The target, a DUF7344 domain-containing protein from Haloarculaceae (possibly just one domain of it): MTGQETRTQPSLDAALTALADRKRRRVLVSLFGSGPESPSPPLHLHELHRVETEPQSFEIDMCHVHLPKLADEGYIQWDRDTGEIARGPRFDELRPLLDCLVENADELSGDVF

The starting binder, a nanobody of 121 residues: QVQLVETGGGSVQAGDSLTLSCAASERDFKLLTLGWYRQVPGKEREPVAALGTGGRVLNYADSVEGRFTISRDNAKNTMYLRMSSLKPEDTAVYYCAAKSILDGRDEFAYWGQGTQVTVSS

Computed backbone of the complex, before any changes:
């Protein structure tokens, strides 16, 4: 690459793609915490589904599709051995959009989380 | 589990003001939709005000609009109901209520113990 802007770094597009699924939004908002300065304890899948109607199906989808996708993008860290889920190095890129979703959840149609 | 504790109730005269506080024991307070309800003995609990996760007022009961203000302070995990121009009809036990936007249900799931407000003529 020369000194010209020869490509786009569309972090917004990546963030919107990560947020385009309800199950991924639930993981991400659960890691959101009270703020960026607040540490988020590690999270496990069983804490995310609470009393889901079909918790086994939720865990299968999360483990095979959603957690790998979020981890590959750097939004989360997922330790398959311990089952722990934590904020990844790019998690803070999601915060402005997560704030918007949380602040407007009562007005948005459908199941935001 | 979200635990809610109301404070600030008491006895006042008509025309006075009073502010109720609701402290929440929840690390994810900003994910809560919040509300105030009240109950007169022998009647059903009725909604007073509701507040969205973004601090936007969702509604006020017609009988309190213009006189009561609901607000939240996410840094303090606290919701408030500022009640002005109080009337004897406002006498009731006031309850704070919450629901998580993660619950997927429309009903408030968490309730405080209630605080008595008594307004004398």
């Amino acid at each position: 690459m020369t000194g010209q802007e020869t490509r786009t770094q569309p972090s917004l597009d990546a963030a919107l793609t990560a947020l385009a699924d309800r199950k991924r939004r639930r993981v991400l908002v659960s890691l959101f915490g009270s703020g960026p300065e607040s540490p988020s304890p590690p999270l496990h899948l069983h804490e995310l589904h609470r009393v889901e109607t079909e918790p086994q199906s939720f865990e299968i989808d999360m483990c095979h599709v959603h957690l790998p996708k979020l981890a590959d993008e750097g939004y989360i860290q997922w330790d398959r051995d311990t089952g722990e889920i934590a904020r990844g190095p790019r998690f803070d890129e999601l915060r402005p959009l997560l704030d918007c979703l949380v602040e407007n959840a009562d007005e948005l149609s459908g199941d935001v989380f | 589990q979200v635990q809610l504790v109301e404070t600030g109730g008491g006895s006042v005269q008509a025309g006075d003001s009073l502010t109720l506080s609701c402290a929440a024991s929840e690390r994810d307070f900003k994910l809560l939709t919040l509300g105030w309800y009240r109950q007169v003995p022998g009647k059903e609990r009725e909604p007073v005000a509701a507040l969205g996760t973004g601090g936007r007022v969702l509604n006020y009961a017609d009988s309190v609009e213009g006189r009561f203000t609901i607000s939240r302070d996410n840094a303090k995990n606290t919701m408030y109901l500022r009640m002005s121009s109080l009337k004897p009809e406002d006498t009731a036990v006031y309850y704070c209520a919450a629901k998580s936007i993660l619950d997927g249900r429309d009903e408030f799931a968490y309730w405080g113990q209630g605080t008595q407000v008594t307004v004398s003529s």

The site combined helical residues of the target, around Val29 and from Asp99 to Glu107, with loop residues such as Ser34 and Phe113. The nanobody reached it through Lys30 and Leu31 in CDR1, Thr53, Gly54, Arg56 and Leu58 in CDR2, and Ile101 and Leu102 in CDR3. Numbering runs sequentially along each chain, not by an antibody scheme.

All structures and outcomes here were computed from models of the interface, and none was measured. Each variant was built on the working design, the best so far, and its mutations were kept only if it improved on that design.

R27E with L31N gave a far worse predicted binder. In CDR1, Arg27 had only grazed the target's Ser34, whereas Leu31 had rested against its Val29 and Val102. The variant could not be placed reliably on the target. A polar amide probably suited those valines poorly, although the charge reversal at 27 may have contributed.

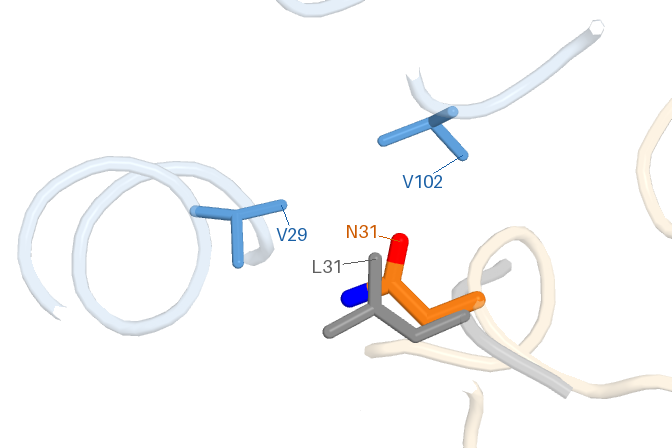
L31N beside target Val29 and Val102, with the old side chain gray, the new one orange and target residues blue. Dashes in these pictures mark polar contacts in a single prediction; the text follows the consensus of the predictions, so the two can differ.

R27K and L58D, placed in the working design, seemed inconsequential for predicted binding. Lys27 lay against the target's Pro41, while Asp58 lost the contact leucine had made with its Asp106. Elsewhere, binder Lys30 gained a salt bridge to Asp99, and binder Gly54 lost its backbone hydrogen bond to Glu103. Gains and losses may have cancelled.

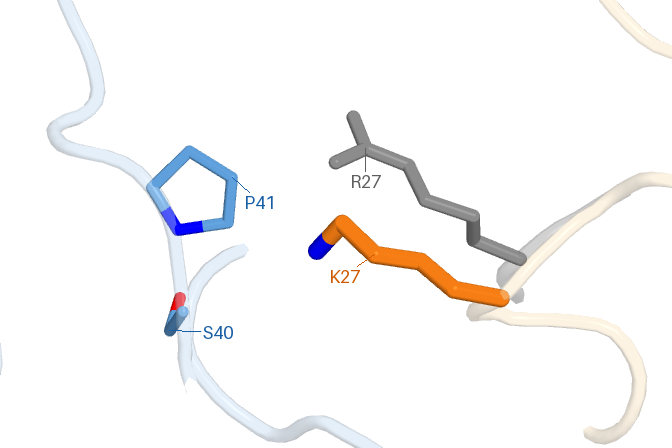
R27K with target Ser40 and Pro41.

In the G54A, D103E variant, the modelled association was weaker than in the working design. Gly54 had bonded backbone to backbone with the target's Glu103, while the binder's Asp103, in CDR3, had no consistent partner. No dependable pose emerged. Glycine permits close approach and unusual backbone angles, so even a methyl group might have interfered, though the two mutations were not separated.

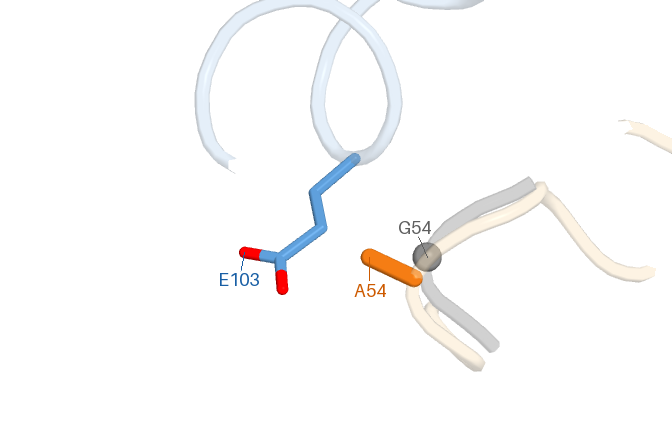
G54A next to target Glu103.

In silico, G54D with L102N lowered affinity sharply, and the binding geometry was left uncertain. Binder Leu102 had covered the target's Val29 and Phe113 while its backbone bonded to Arg26. Asparagine would offer that greasy patch little, and aspartate at 54 would bring negative charge toward the target's Glu103. Either could explain the loss.

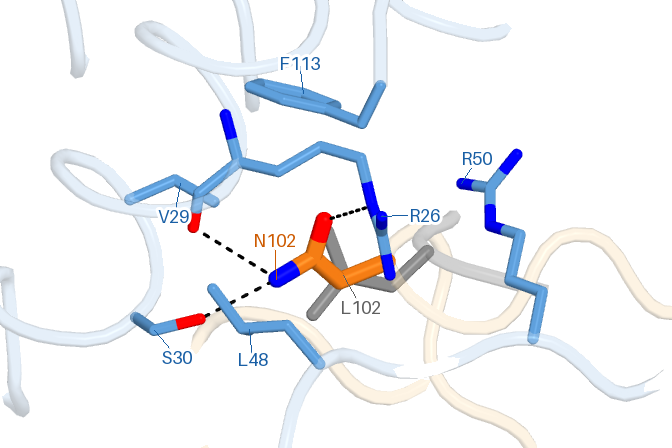
L102N among target Arg26, Val29, Ser30 and Phe113.

The G54K, I101L variant showed reduced predicted binding. Lys54 formed a salt bridge with the target's Glu107 but lacked glycine's backbone bond. Leu101 kept isoleucine's contacts with target Val102 and Phe113 and added Ala105. However, binder Arg56 lost its hydrogen bond to Asn104, and binder Leu58 left Asp106, suggesting that the new charge pair came at its neighbours' expense.

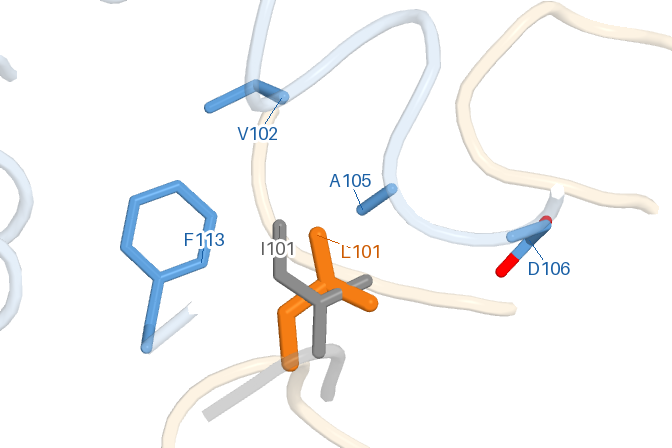
I101L with target Val102, Ala105, Asp106 and Phe113.

Following K30M and T33P in CDR1, computed binding was greatly reduced. Lys30 had lain against the target's Phe32 and Ser34 and hydrogen-bonded to the Gly33 backbone, while Thr33 had only brushed its Asp106. The new complex was too uncertain to read. Methionine cannot make lysine's hydrogen bond, and proline may have distorted the loop.

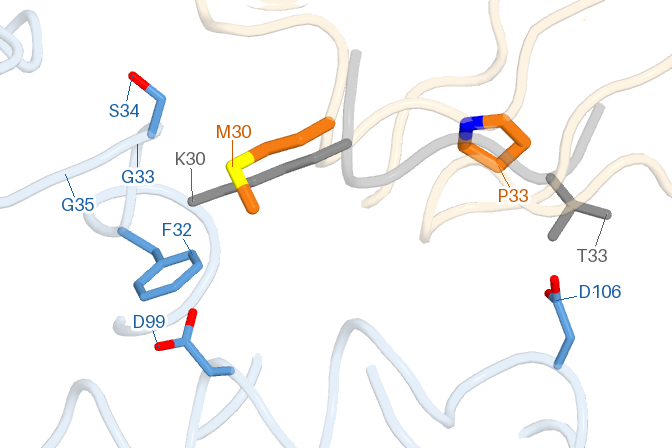
K30M and T33P, shown with target Phe32, Gly33, Ser34, Asp99 and Asp106.

R27T with T53S brought no real change in predicted binding. Thr27 stayed at the fringe, near the target's Gly33 and Ser34. Ser53 preserved threonine's hydrogen bonds to target Val102 and Asp106 but lost the close fit against Val102, and binder Gly54 lost its backbone bond. Threonine's methyl group appeared dispensable in this setting.

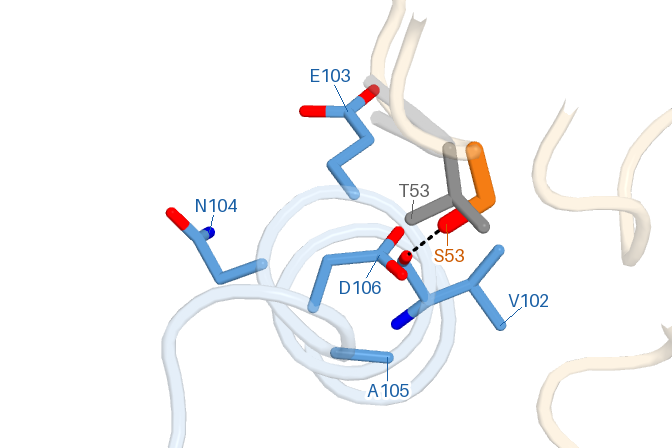
T53S beside the target stretch from Val102 to Asp106.

The pair K30L and D103Y seemed to make little difference to modelled binding. Leu30 still touched the target's Phe32 but gave up the hydrogen bond to Gly33. Tyr103 reached new ground, bonding to the target's Arg50 and leaning on Val51, while binder Leu102 lost its bond to Arg26. Position 30 could evidently do without a charge, at least alongside this tyrosine.

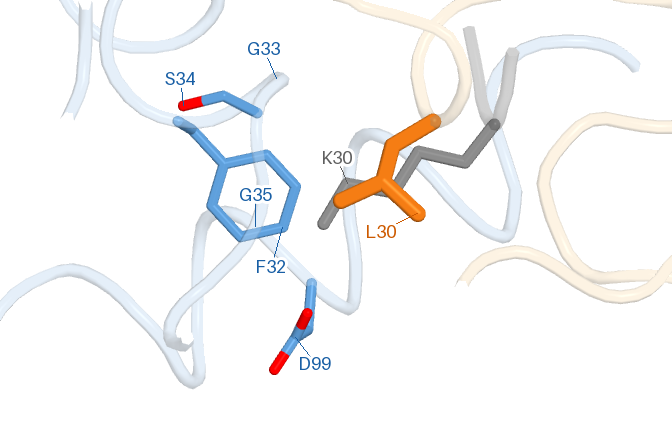
K30L near target Phe32, Gly33, Ser34 and Asp99.

With L31N and R56N, the predicted association was much weaker than in the working design, and no trustworthy pose was found. Arg56 had hydrogen-bonded to the target's Asn104 and paired with Glu107, a charge pairing that short, neutral asparagine cannot supply. L31N had now appeared in two large losses, which cast suspicion on a polar residue facing the target's valines without proving the case.

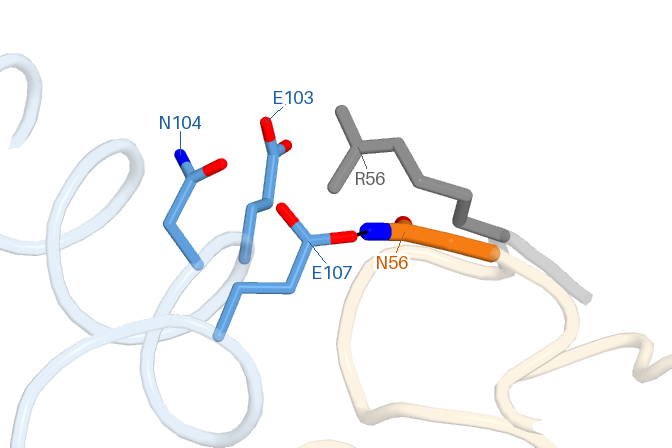
R56N with target Glu103, Asn104 and Glu107.

In silico, R27V with T53A left affinity about where it was. Val27 made no lasting contact. Ala53 lost both the hydrogen bond and the nonpolar contact with the target's Val102, keeping only its backbone bond to Asp106. Even the hydroxyl at 53 therefore seemed optional here.

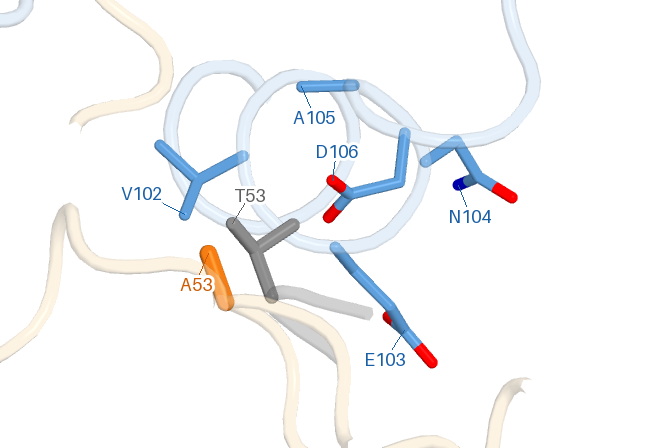
T53A alongside target residues Val102 to Asp106.

The K30R, T33I variant showed improved predicted binding and became the working design. Arg30 stayed against the target's Phe32, hydrogen-bonded to its backbone and formed a salt bridge with Asp99, despite approaching the like-charged Arg95. Ile33 had no regular target contact. Arginine's long reach and several hydrogen-bond donors offered a plausible explanation, but Ile33 might have helped by shaping the loop.

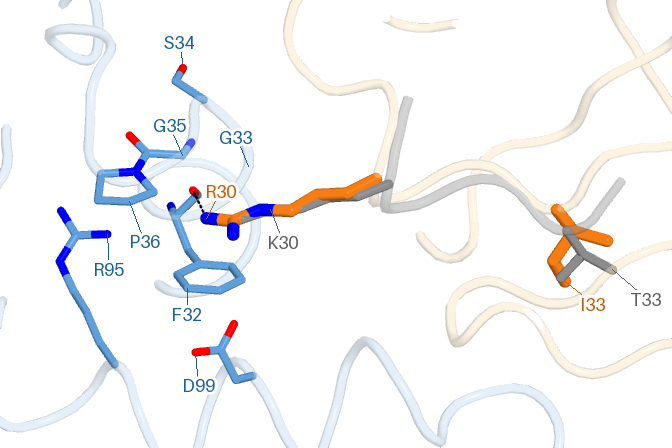
K30R and T33I, with target Phe32, Gly33, Arg95 and Asp99.

Following G54L and L102M, modelled binding was reduced. Met102 largely reproduced leucine's contacts with the target's Arg26, Val29 and Phe113. Leu54 touched target Glu103 but lacked the backbone bond, and binder Arg56 and Leu58 lost their close fit against Glu107 and Asp106. As with lysine, a side chain at 54 seemed to unsettle CDR2.

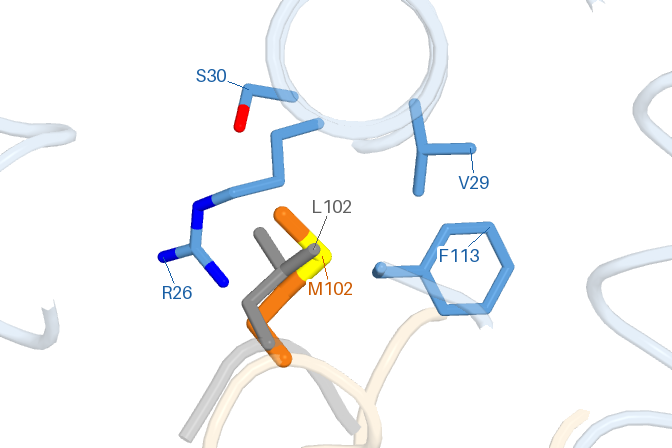
L102M against target Arg26, Val29, Ser30 and Phe113.

G52R with I101L made a worse predicted binder. Where Gly52 had scarcely met the target's Asp106, arginine formed salt bridges with Asp106 and Glu107. Leu101 touched the same residues as isoleucine. Yet binder Arg30 and Gly54 lost their hydrogen bonds to the target's backbone. Crowding in CDR2 was one possible cause, though I101L had also featured in an earlier loss.

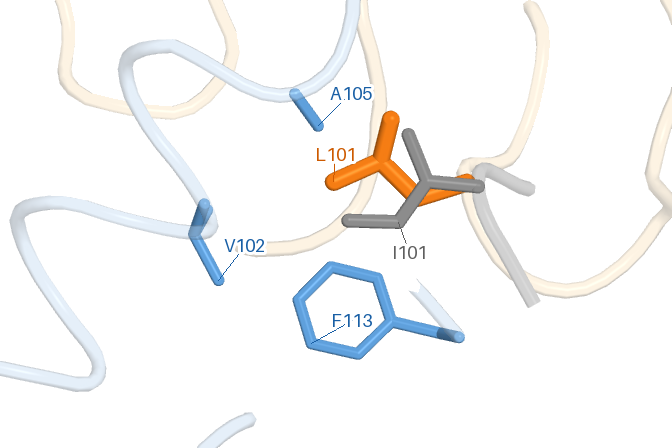
I101L facing target Val102, Ala105 and Phe113.

Placed in the working design, T53S and D103E appeared unfavorable to computed binding. Ser53 again kept its hydrogen bond to the target's Val102 without the nonpolar contact, and Glu103 only skimmed target Arg50 and Val51. Binder Asp28, Arg30 and Gly54 lost hydrogen bonds. Since T53S had been tolerated before, D103E or the changed background may have mattered, but the local contacts did not show how.

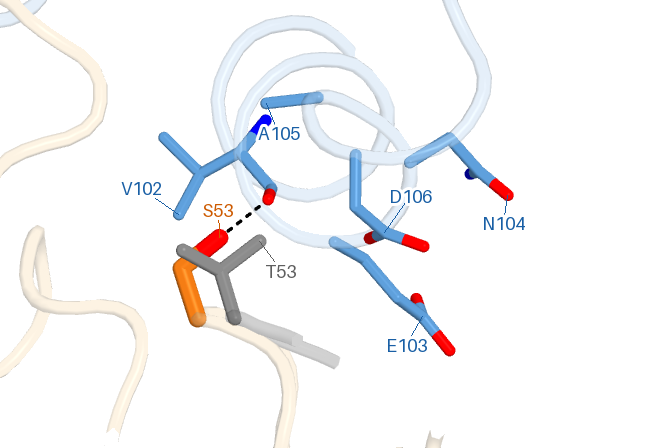
T53S with the target segment Val102 to Asp106.

In the D28N, T53F variant, the predicted hold on the target was weaker. Asp28, in CDR1, had hydrogen-bonded to the backbone of target Ser34, whereas Asn28 lay against Ser30. Phe53 spread over the target's Val102, Glu103, Ala105 and Asp106 but lacked threonine's hydrogen bond. CDR1 contacts also shifted, so the ring may have gained surface by displacing the binder.

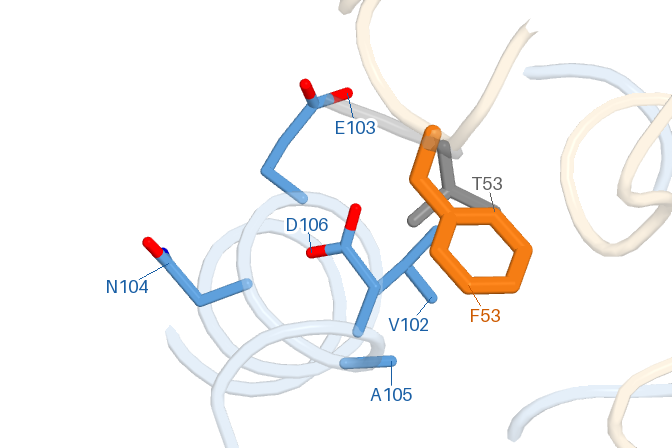
T53F over target Val102, Glu103, Ala105 and Asp106.

In silico, L31I with L34F raised affinity, and both mutations entered the working design. Ile31 met the same target residues as leucine (Val29, Gly33 and Val102), and position 34 still had no stable contact. Nearby, binder Arg27 gained a salt bridge to Glu47, and binder Arg30 traded its bond to Phe32 for a backbone bond with Gly33, while Asp28 let go of the target. The pair may have reseated CDR1, but neither mutation could be credited alone.

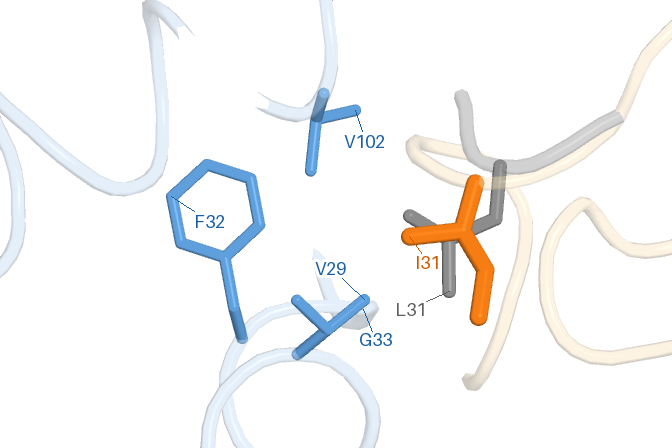
L31I amid target Val29, Phe32, Gly33 and Val102.

The I31Y, T53F variant showed greatly reduced predicted binding and could not be positioned with confidence. Ile31 and Thr53 had both touched the target's Val102. Two aromatic rings converging there probably demanded more room than the site offered.

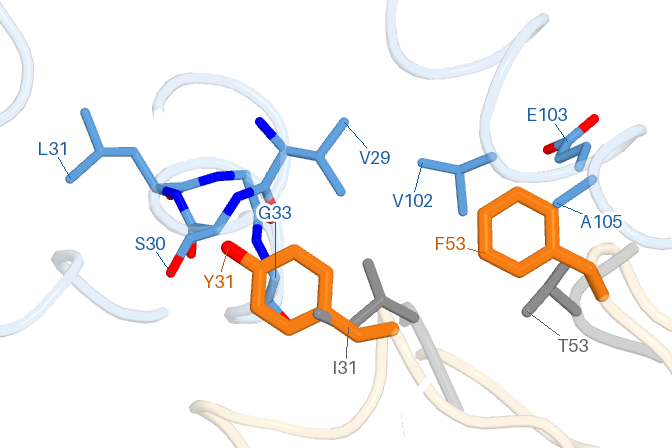
I31Y and T53F laid onto the earlier design's pose, with target Val29, Gly33, Val102, Glu103 and Ala105.

The best design overall thus carried K30R, L31I, T33I and L34F. It was predicted to bind far better than the start, with moderate confidence in the modelled interface.

Its sequence: QVQLVETGGGSVQAGDSLTLSCAASERDFRILIFGWYRQVPGKEREPVAALGTGGRVLNYADSVEGRFTISRDNAKNTMYLRMSSLKPEDTAVYYCAAKSILDGRDEFAYWGQGTQVTVSS

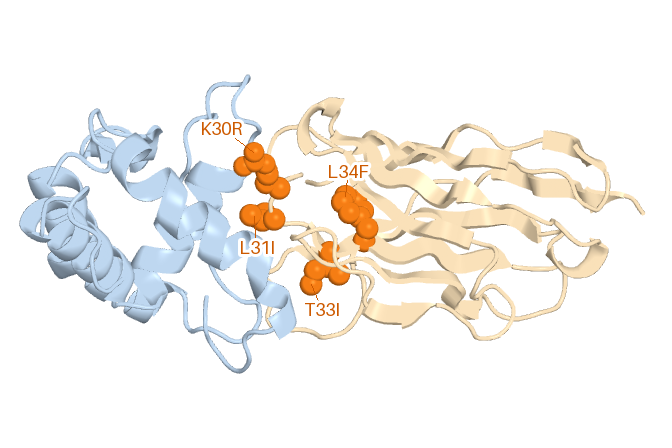
The final complex, with the target pale blue, the binder pale orange and side chains changed from the start as orange spheres.

Because mutations always came in pairs, the lessons for single positions remained inferences. The predictions favored aliphatic side chains over the target's hydrophobic patch of Val29, Val102 and Phe113, supplied by binder Ile31, Ile101 and Leu102. Around that patch they favored arginines reaching acidic residues: binder Arg30 to Asp99, and binder Arg56 to Asp106 and Glu107. Binder Arg27 also reached Glu47, though that position had tolerated several replacements earlier. Ile33 and Phe34 accompanied the gains without lasting target contacts of their own.

Against the target's Val102 to Glu107 stretch, the predictions favored a compact CDR2, with glycine at 52 and 54 and a small residue at 53. They disfavored variants with bulk at those positions, even when it added salt bridges, and variants with asparagine at 31, 56 or 102, tyrosine at 31, proline at 33, leucine at 101 or glutamate at 103.